Tuning a nanobody against a Bacillus MBL fold metallo-hydrolase

A loop aspartate, with a tyrosine right beside it, is the most distinctive residue of this site on the target, an MBL fold metallo-hydrolase from an unclassified Bacillus. The site also includes an isoleucine-rich strand and a loop proline. The binder is a 117-residue nanobody. All structures and binding outcomes here come from computation, and none from measurement.

Target sequence: MIEQLSLGFSNAFLLRGDKTIIVDTGRPGNETRILQALEQRNISPADVSLILLTHGHFDHFGSARALKQKLNVPVAIHHLDHVALQNGKDPALHPTRFTGKLLKLFLHGKTESFEPDIIIRSEFNLEDYGVSGRVIHTPGHTPGSLSIMLANHDVIIGDLLMGGHLGGILSSHIPNIHYFAEDIEQVHNSIHKVIGYQPNRVFVGHGGPLRAVDIKHAFHIPVDKVKL

Starting nanobody: DVQLVESGGGVVQPGGSLRLSCVASGYTFNINVVGWYRQAPGKEREKVAHIIIGDKTIYADSAKGRFTISRDESKNTVYLQMNSLRPEDTAAYYCRALDNSGEGEYWGQGTLVTVSS

Modelled complex:
């Protein structure tokens, strides 16, 4: 079961199964809101098995070090985004359009560096962490961007897409290309990969959730024909 | 290469107790998950319990309240304390470990537990 936590600028998620997995951590200082959300749901530190980072951007890994220490829990990230944690900041941001160019002027941040406990190189199974699902590599926004595919076909795709504009304040359910992407062609390839999973609900790092049908429409992806 | 050696199996009456041990050797890498699976005759192998980094424990429903998993890092050993044993706990018990990628998987040879009167 996915619970979305709106942290103002970005989203984090709780994956609830035999244990709870935290997906993304917002900016520095967001650990307080995430810990409060756990307490409100009667989720103890012993019930949290993993912090899983969808990618190496400041507004997603910013509270991971604090949460790791407070919860005594491992942190996982893809090996291609490992350097962002070592540097404690975003790599050079690549705007996809003029709005991204303007936003880049205001997006600065640095936090204490730290080492993850799990460095993902390929697919990663969540079953050992108490959740029925797996993690796949969906690059383009960052080289190490990951998506989470749950057994019920709900998915978290991080910043592969965003919902609407301004962190989801405007039209949060409408699929949109993120203001930043390192490789837009890979973003499109990764979207096709996600849609091939036949997702139910699509959760994103900003805004959302999105519907698969709206993504297919926005990116002109053919609807699978029913053969009866 | 990595070796996992189980011990502590045997024959016990219903209601009895056993403590299994799994000693890990032959490596210098981080183990993220270590724990126990079992396979009864004619059945599929099933999870019993495991420990994740940070001493987070996960138990199968059949093990909750009766079994306790623990580890001693100084001895590279994982224990399964099995109490209130029942005939349906009769199985070969296997130690399993995953490395820091979550995909390097290692298995022991197993230790037999028989619960019968």
């Amino acid at each position: 079961m996915i619970e979305q936590l709106s942290l103002g600028f970005s989203n984090a998620f709780l994956l609830r199964g035999d244990k709870t997995i935290i997906v993304d951590t917002g900016r520095p200082g967001n650990e307080t809101r995430i810990l409060q959300a756990l307490e409100q749901r009667n989720i103890s530190p012993a019930d949290v098995s993993l912090i899983l980072l969808t990618h190496g951007h400041f507004d997603h890994f910013g509270s991971a070090r604090a949460l790791k220490q407070k919860l005594n829990v491992p942190v996982a990230i893809h090996h291609l985004d490992h350097v962002a944690l070592q540097n404690g900041k975003d790599p050079a941001l690549h705007p996809t359009r003029f709005t991204g160019k303007l936003l880049k002027l205001f997006l600065h941040g640095k936090t204490e560096s730290f080492e993850p406990d799990i460095i993902i190189r390929s697919e990663f199974n969540l079953e050992d962490y108490g959740v029925s699902g797996r993690v796949i590599h969906t690059p383009g926004h960052t080289p190490g961007s990951l998506s989470i595919m749950l057994a019920n076909h709900d998915v978290i795709i991080g910043d592969l897409l965003m919902g609407g504009h301004l962190g989801g304040i405007l039209s949060s359910h409408i699929p949109n290309i993120h203001y930043f992407a390192e490789d837009i062609e890979q973003v499109h390839n990764s979207i096709h990969k996600v849609i091939g999973y036949q997702p139910n609900r699509v959760f994103v790092g900003h805004g959302g959730p999105l519907r698969a049908v709206d993504i297919k429409h926005a990116f002109h992806i053919p609807v699978d024909k029913v053969k009866l | 290469d990595v070796q996992l050696v189980e011990s502590g199996g045997g024959v016990v009456q219903p209601g009895g107790s056993l403590r299994l041990s799994c000693v890990a050797s032959g490596y210098t890498f981080n183990i993220n998950v270590v724990g126990w699976y079992r396979q009864a005759p004619g059945k599929e192998r099933e999870k019993v319990a495991h420990i994740i980094i940070g001493d987070k424990t996960i138990y199968a429903d059949s093990a909750k309240g009766r079994f306790t998993i623990s580890r001693d890092e100084s001895k590279n050993t994982v224990y399964l304390q099995m109490n209130s044993l029942r005939p349906e706990d009769t199985a070969a018990y296997y130690c399993r470990a995953l490395d820091n990628s979550g995909e390097g998987e290692y298995w022991g040879q197993g230790t037999l537990v028989t619960v019968s009167s």

Numbering runs sequentially along each chain rather than by an antibody scheme. Mutations are always in the binder, and each mutant is compared with the template, meaning the best design so far.

1. Let's talk about I58→R/R96→L. The pair is predicted to hurt binding badly. In the template, I58 in CDR2 rests against target K19 and Y129, while R96 in CDR3 forms a salt bridge with target D128. The mutant cannot be placed reliably, so its contacts are unknown. Leucine cannot pair with an aspartate, and arginine would put positive charge beside a lysine, so either mutation could be responsible. The template stays.

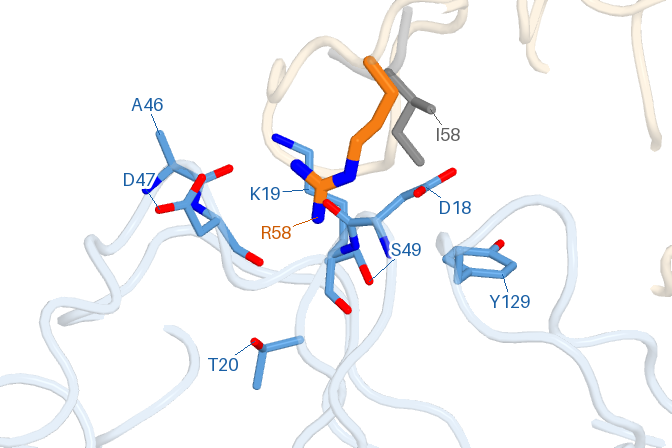
I58→R laid onto the template's pose near target K19 and Y129, with the old side chain gray, the new one orange and target residues blue. Only one of the repeated predictions is pictured each time, with dashes for its possible hydrogen bonds; the description keeps to bonds found in a majority of the models.

2. Adding K56→M/L98→N should make predicted binding much weaker. K56 in CDR2 hydrogen-bonds to the target backbone at P45, L71 and N72. Methionine cannot donate those bonds and lies against target K19, V48 and S49 instead. In CDR3, N98 replaces leucine's contact with target D128 with a hydrogen bond, while binder T57 and E103 lose their bonds to the target. Losing the lysine is a plausible cause, though it is not tested alone. Neither mutation is kept.

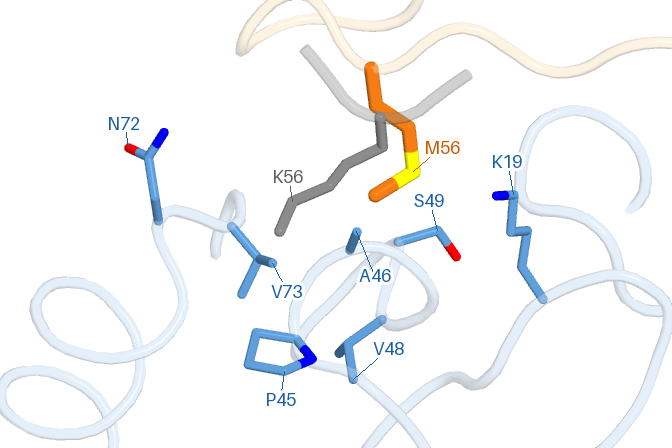
K56→M among target K19, P45, V48, S49 and N72.

3. There is reason to expect that N32→A/I53→L makes binding stronger. In CDR1, N32 sits against target I118, whereas alanine only grazes I118 and Y129. In CDR2, leucine keeps isoleucine's contact with target P74, and elsewhere binder L98 eases off target D128. Removing a polar amide from a greasy surface may help, as may leucine's different branching, but the two effects cannot be separated. This mutant becomes the template.

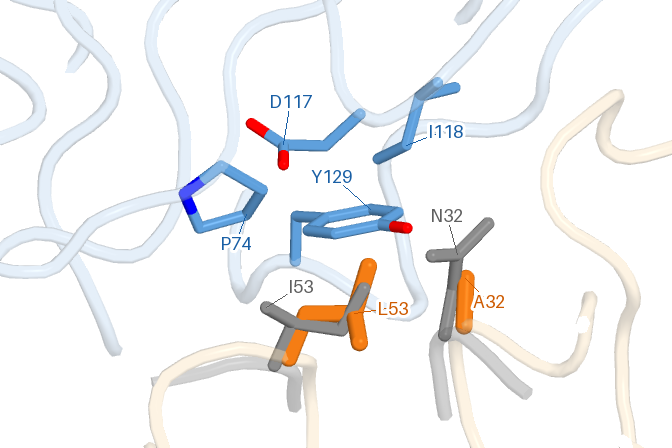
N32→A/I53→L with target P74, D117, I118 and Y129.

4. With N100→L, the binder is predicted to hold the target less firmly. The backbone of N100 in CDR3 hydrogen-bonds to the backbone of target I119. With leucine that bond disappears, leaving only glancing contact with target D117, I118, I119 and F124, and binder K47 loses a bond to the backbone of target E127. Since leucine has the same backbone groups, asparagine may be supporting the loop shape that aligns them. N100 stays.

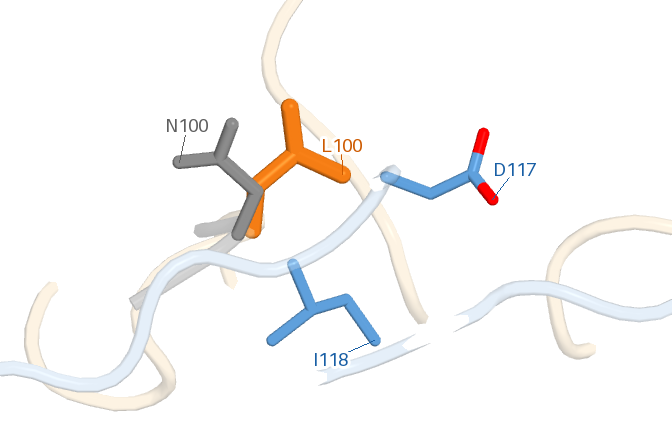
N100→L beside target D117 and I118.

5. Let's talk about L98→N/E103→H, both in CDR3. Together they hurt modelled binding. N98 gains a hydrogen bond to target D128, which leucine only brushes, and H103 keeps glutamate's bond to target S122 while fitting more closely against it. These contacts don't explain the decline. In general, though, a new hydrogen bond need not repay the cost of pulling polar groups out of water. The template is unchanged.

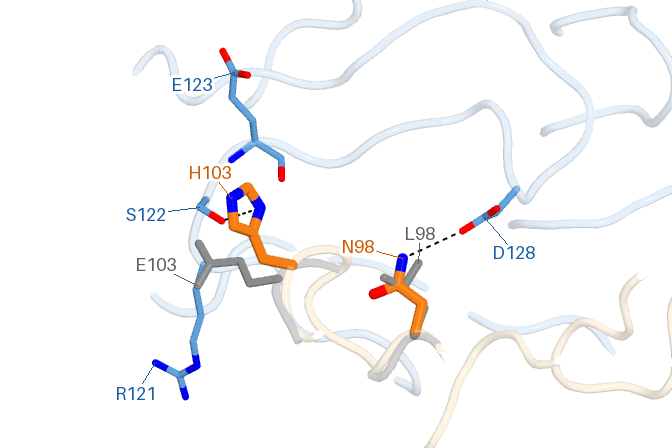
L98→N/E103→H with target R121, S122, E123 and D128.

6. Adding S101→T to CDR3 should tighten predicted binding. Serine leans on target R121, while threonine makes light contact across target I119, I120, R121 and F124. No new bond accounts for the gain. Threonine's branched side chain may steady the loop or suit these largely hydrophobic neighbours. T101 is carried forward.

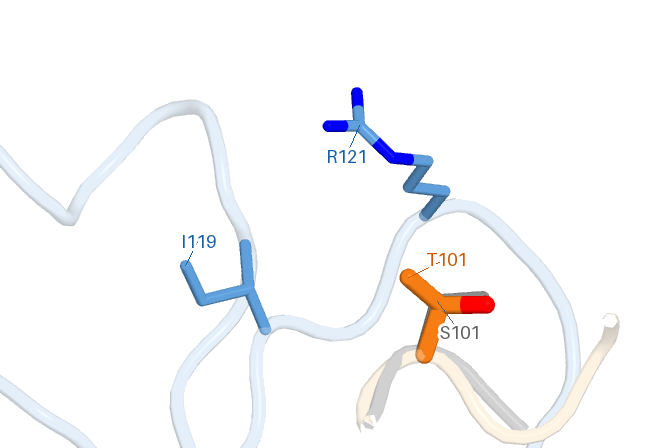
S101→T next to target I119 and R121.

7. There is reason to expect that E103→W makes binding far weaker. The glutamate's hydrogen bond to target S122 is lost, and the indole lies against target R121 instead. Binder A32 also makes closer contact with target I118. The large ring may be awkward to accommodate beside this polar loop, so the lost bond need not be the cause. E103 stays.

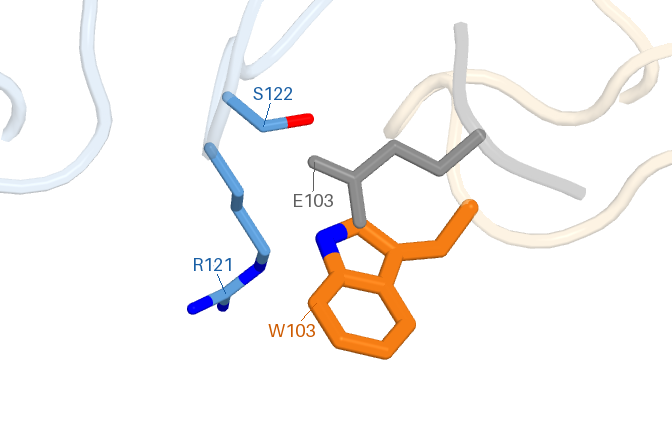
E103→W beside target R121 and S122.

8. With G54→D/T101→L, the modelled binder holds the target much less firmly. In CDR2, D54 presses against target N72, which glycine hardly reaches. CDR3 rearranges: L101 and G102 bond through their backbones to target R121 and I119 respectively, and E103 leaves target S122 for a salt bridge with R121. Meanwhile, binder V33 loses its contact with target D128, and binder L53 its contact with target P74. The new bonds may come at the expense of the overall fit, though neither mutation can be singled out. Both are dropped.

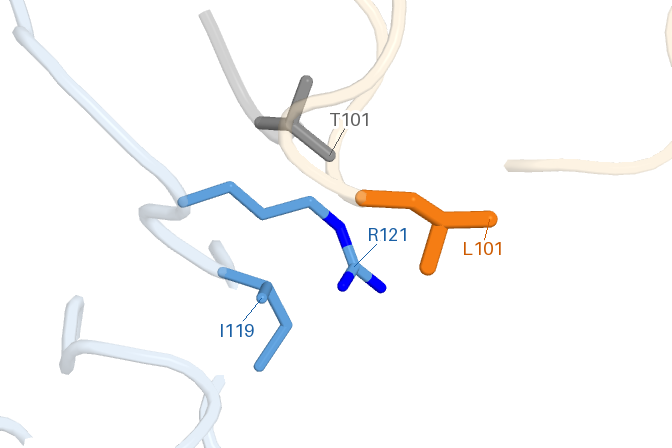
T101→L with target I119 and R121.

9. Let's talk about L53→M. It leaves predicted binding about the same. Both side chains rest on target P74, which suggests that this CDR2 position accepts more than one hydrophobic shape of similar size. The template keeps leucine.

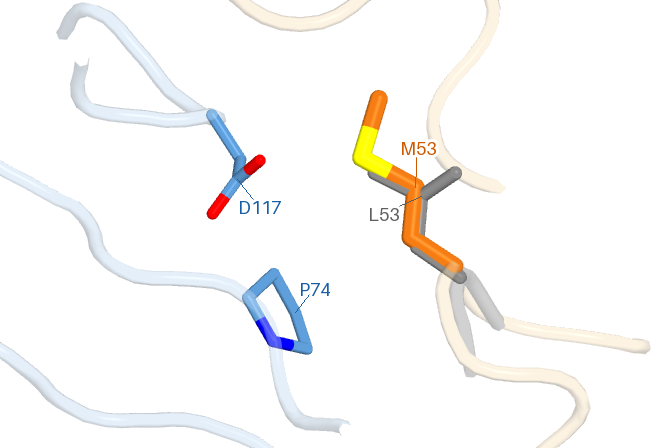
L53→M near target P74 and D117.

10. Adding T57→Y/E103→A should make little difference to computed binding. Position 57 in CDR2 bonds to target K19 through its backbone, so tyrosine can do the same job. Alanine gives up the bond to target S122. Elsewhere, binder A32, L53 and K56 gain contacts, while V33 slips off target D128. The S122 bond looks dispensable, although gains and losses could be cancelling. Neither mutation is adopted.

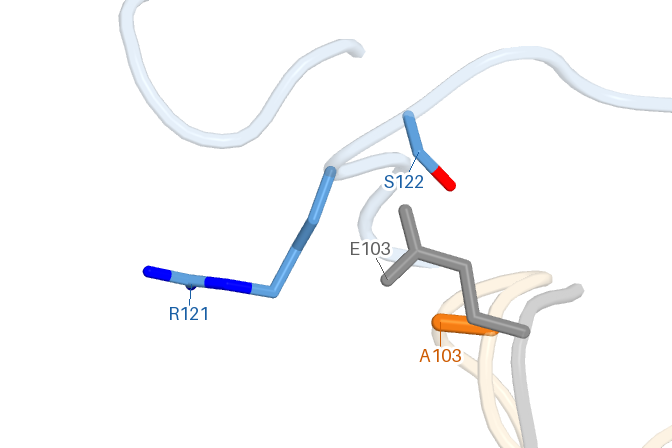
E103→A beside target R121 and S122.

11. There is reason to expect that A32→P/L98→T strengthens binding. Where alanine only skims target Y129, proline settles against target I118. T98, like leucine, makes just faint contact with target D128. Binder I52 and L53 close in on target P74 and D117 respectively, while N100 loses a bond to the D117 backbone. Proline may supply hydrophobic surface and stiffen CDR1, and threonine may suit an acidic neighbour better, but the gain belongs to the pair. Both enter the template.

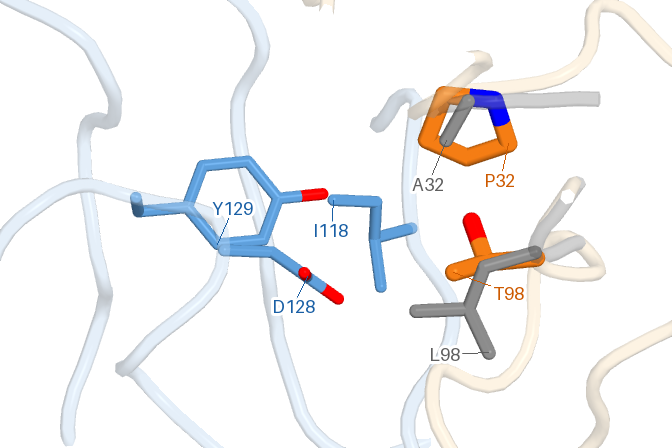
A32→P/L98→T with target I118, D128 and Y129.

12. With G54→A/I58→L, the binder is expected to hold the target less firmly. A54 finds no stable contact where glycine brushes target N72, and L58 lies against target K19 as isoleucine does. Nearby, binder I52 and L53 shift their contacts, and K56 loses its bonds to the target backbone at V48 and N72. Either the added methyl or the altered branching may nudge CDR2 out of position. The template stands.

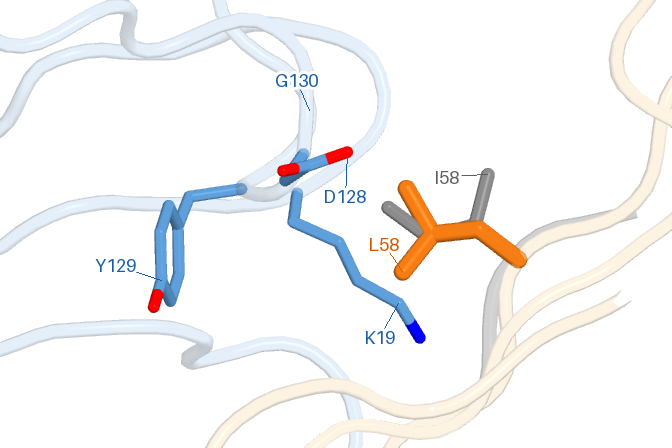
I58→L among target K19, D128, Y129 and G130.

13. Let's talk about E103→S. Predicted binding is essentially unchanged. Serine hydrogen-bonds to target S122 just as glutamate does, suggesting that neither negative charge nor length is required here. The template retains E103.

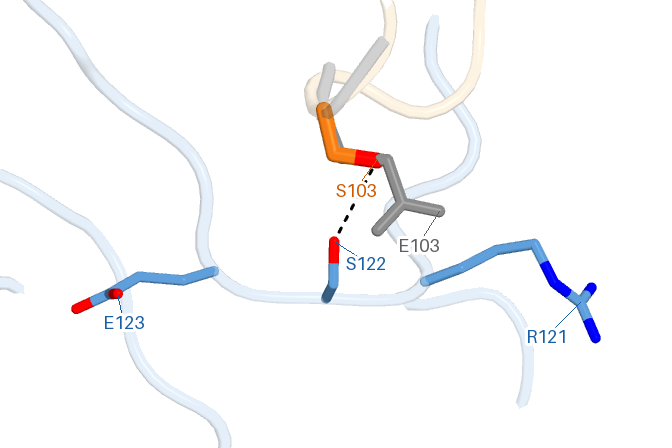
E103→S near target R121, S122 and E123.

14. Adding R96→F/G102→N to CDR3 should make modelled binding much weaker. F96 loses the salt bridge to target D128 and finds no lasting contact. N102 engages more than glycine does, bonding to the target backbone at R121 and E123 and touching F124, and binder K47 now pairs with target D128. These gains apparently cannot replace the arginine, although losing glycine's flexibility may also cost something. Both mutations are discarded.

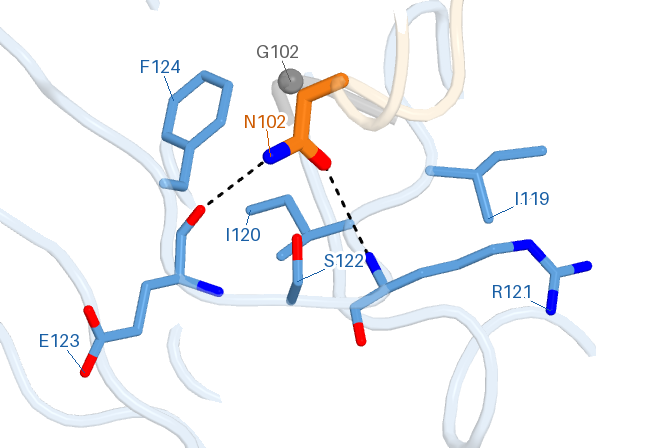
G102→N alongside target R121, E123 and F124.

The best design overall is mutant 11, which differs from the start by N32→P/I53→L/L98→T/S101→T. It is predicted to bind far better than the starting nanobody, and its interface is modelled with confidence.

Final nanobody: DVQLVESGGGVVQPGGSLRLSCVASGYTFNIPVVGWYRQAPGKEREKVAHIILGDKTIYADSAKGRFTISRDESKNTVYLQMNSLRPEDTAAYYCRATDNTGEGEYWGQGTLVTVSS

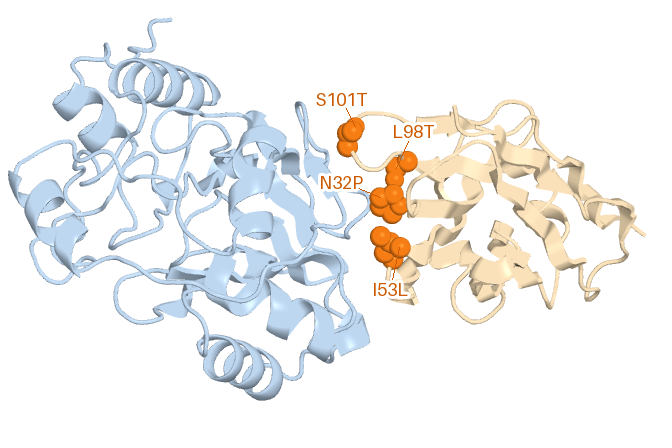
The final complex, with the target pale blue, the binder pale orange and side chains that differ from the start as orange spheres.

So what does this target want? Around target D128, the predictions favor arginine at binder position 96, supported by H50, which bonds to the aspartate's backbone, and V33, which covers D128 and Y129. In CDR2, they favor lysine at 56 to donate hydrogen bonds to the target backbone, medium hydrophobic side chains at 52 and 53 over target P74, glycine at 54, and isoleucine at 58 against target K19. The evidence for 54, 56, 58 and 96 comes only from double mutants, and 33, 50 and 52 are never varied.

Along the target's isoleucine strand, the predictions favor proline at binder position 32 (tested together with threonine at 98), asparagine at 100 with its backbone bond to target I119, and threonine at 101, which rests on target R121 in the final model. Position 103 accepts glutamate, serine and probably alanine. The predictions argue against tryptophan at 103, leucine at 100, and combinations that remove the charge at 56 or 96 or disturb the CDR2 contacts, even when new hydrogen bonds appear elsewhere.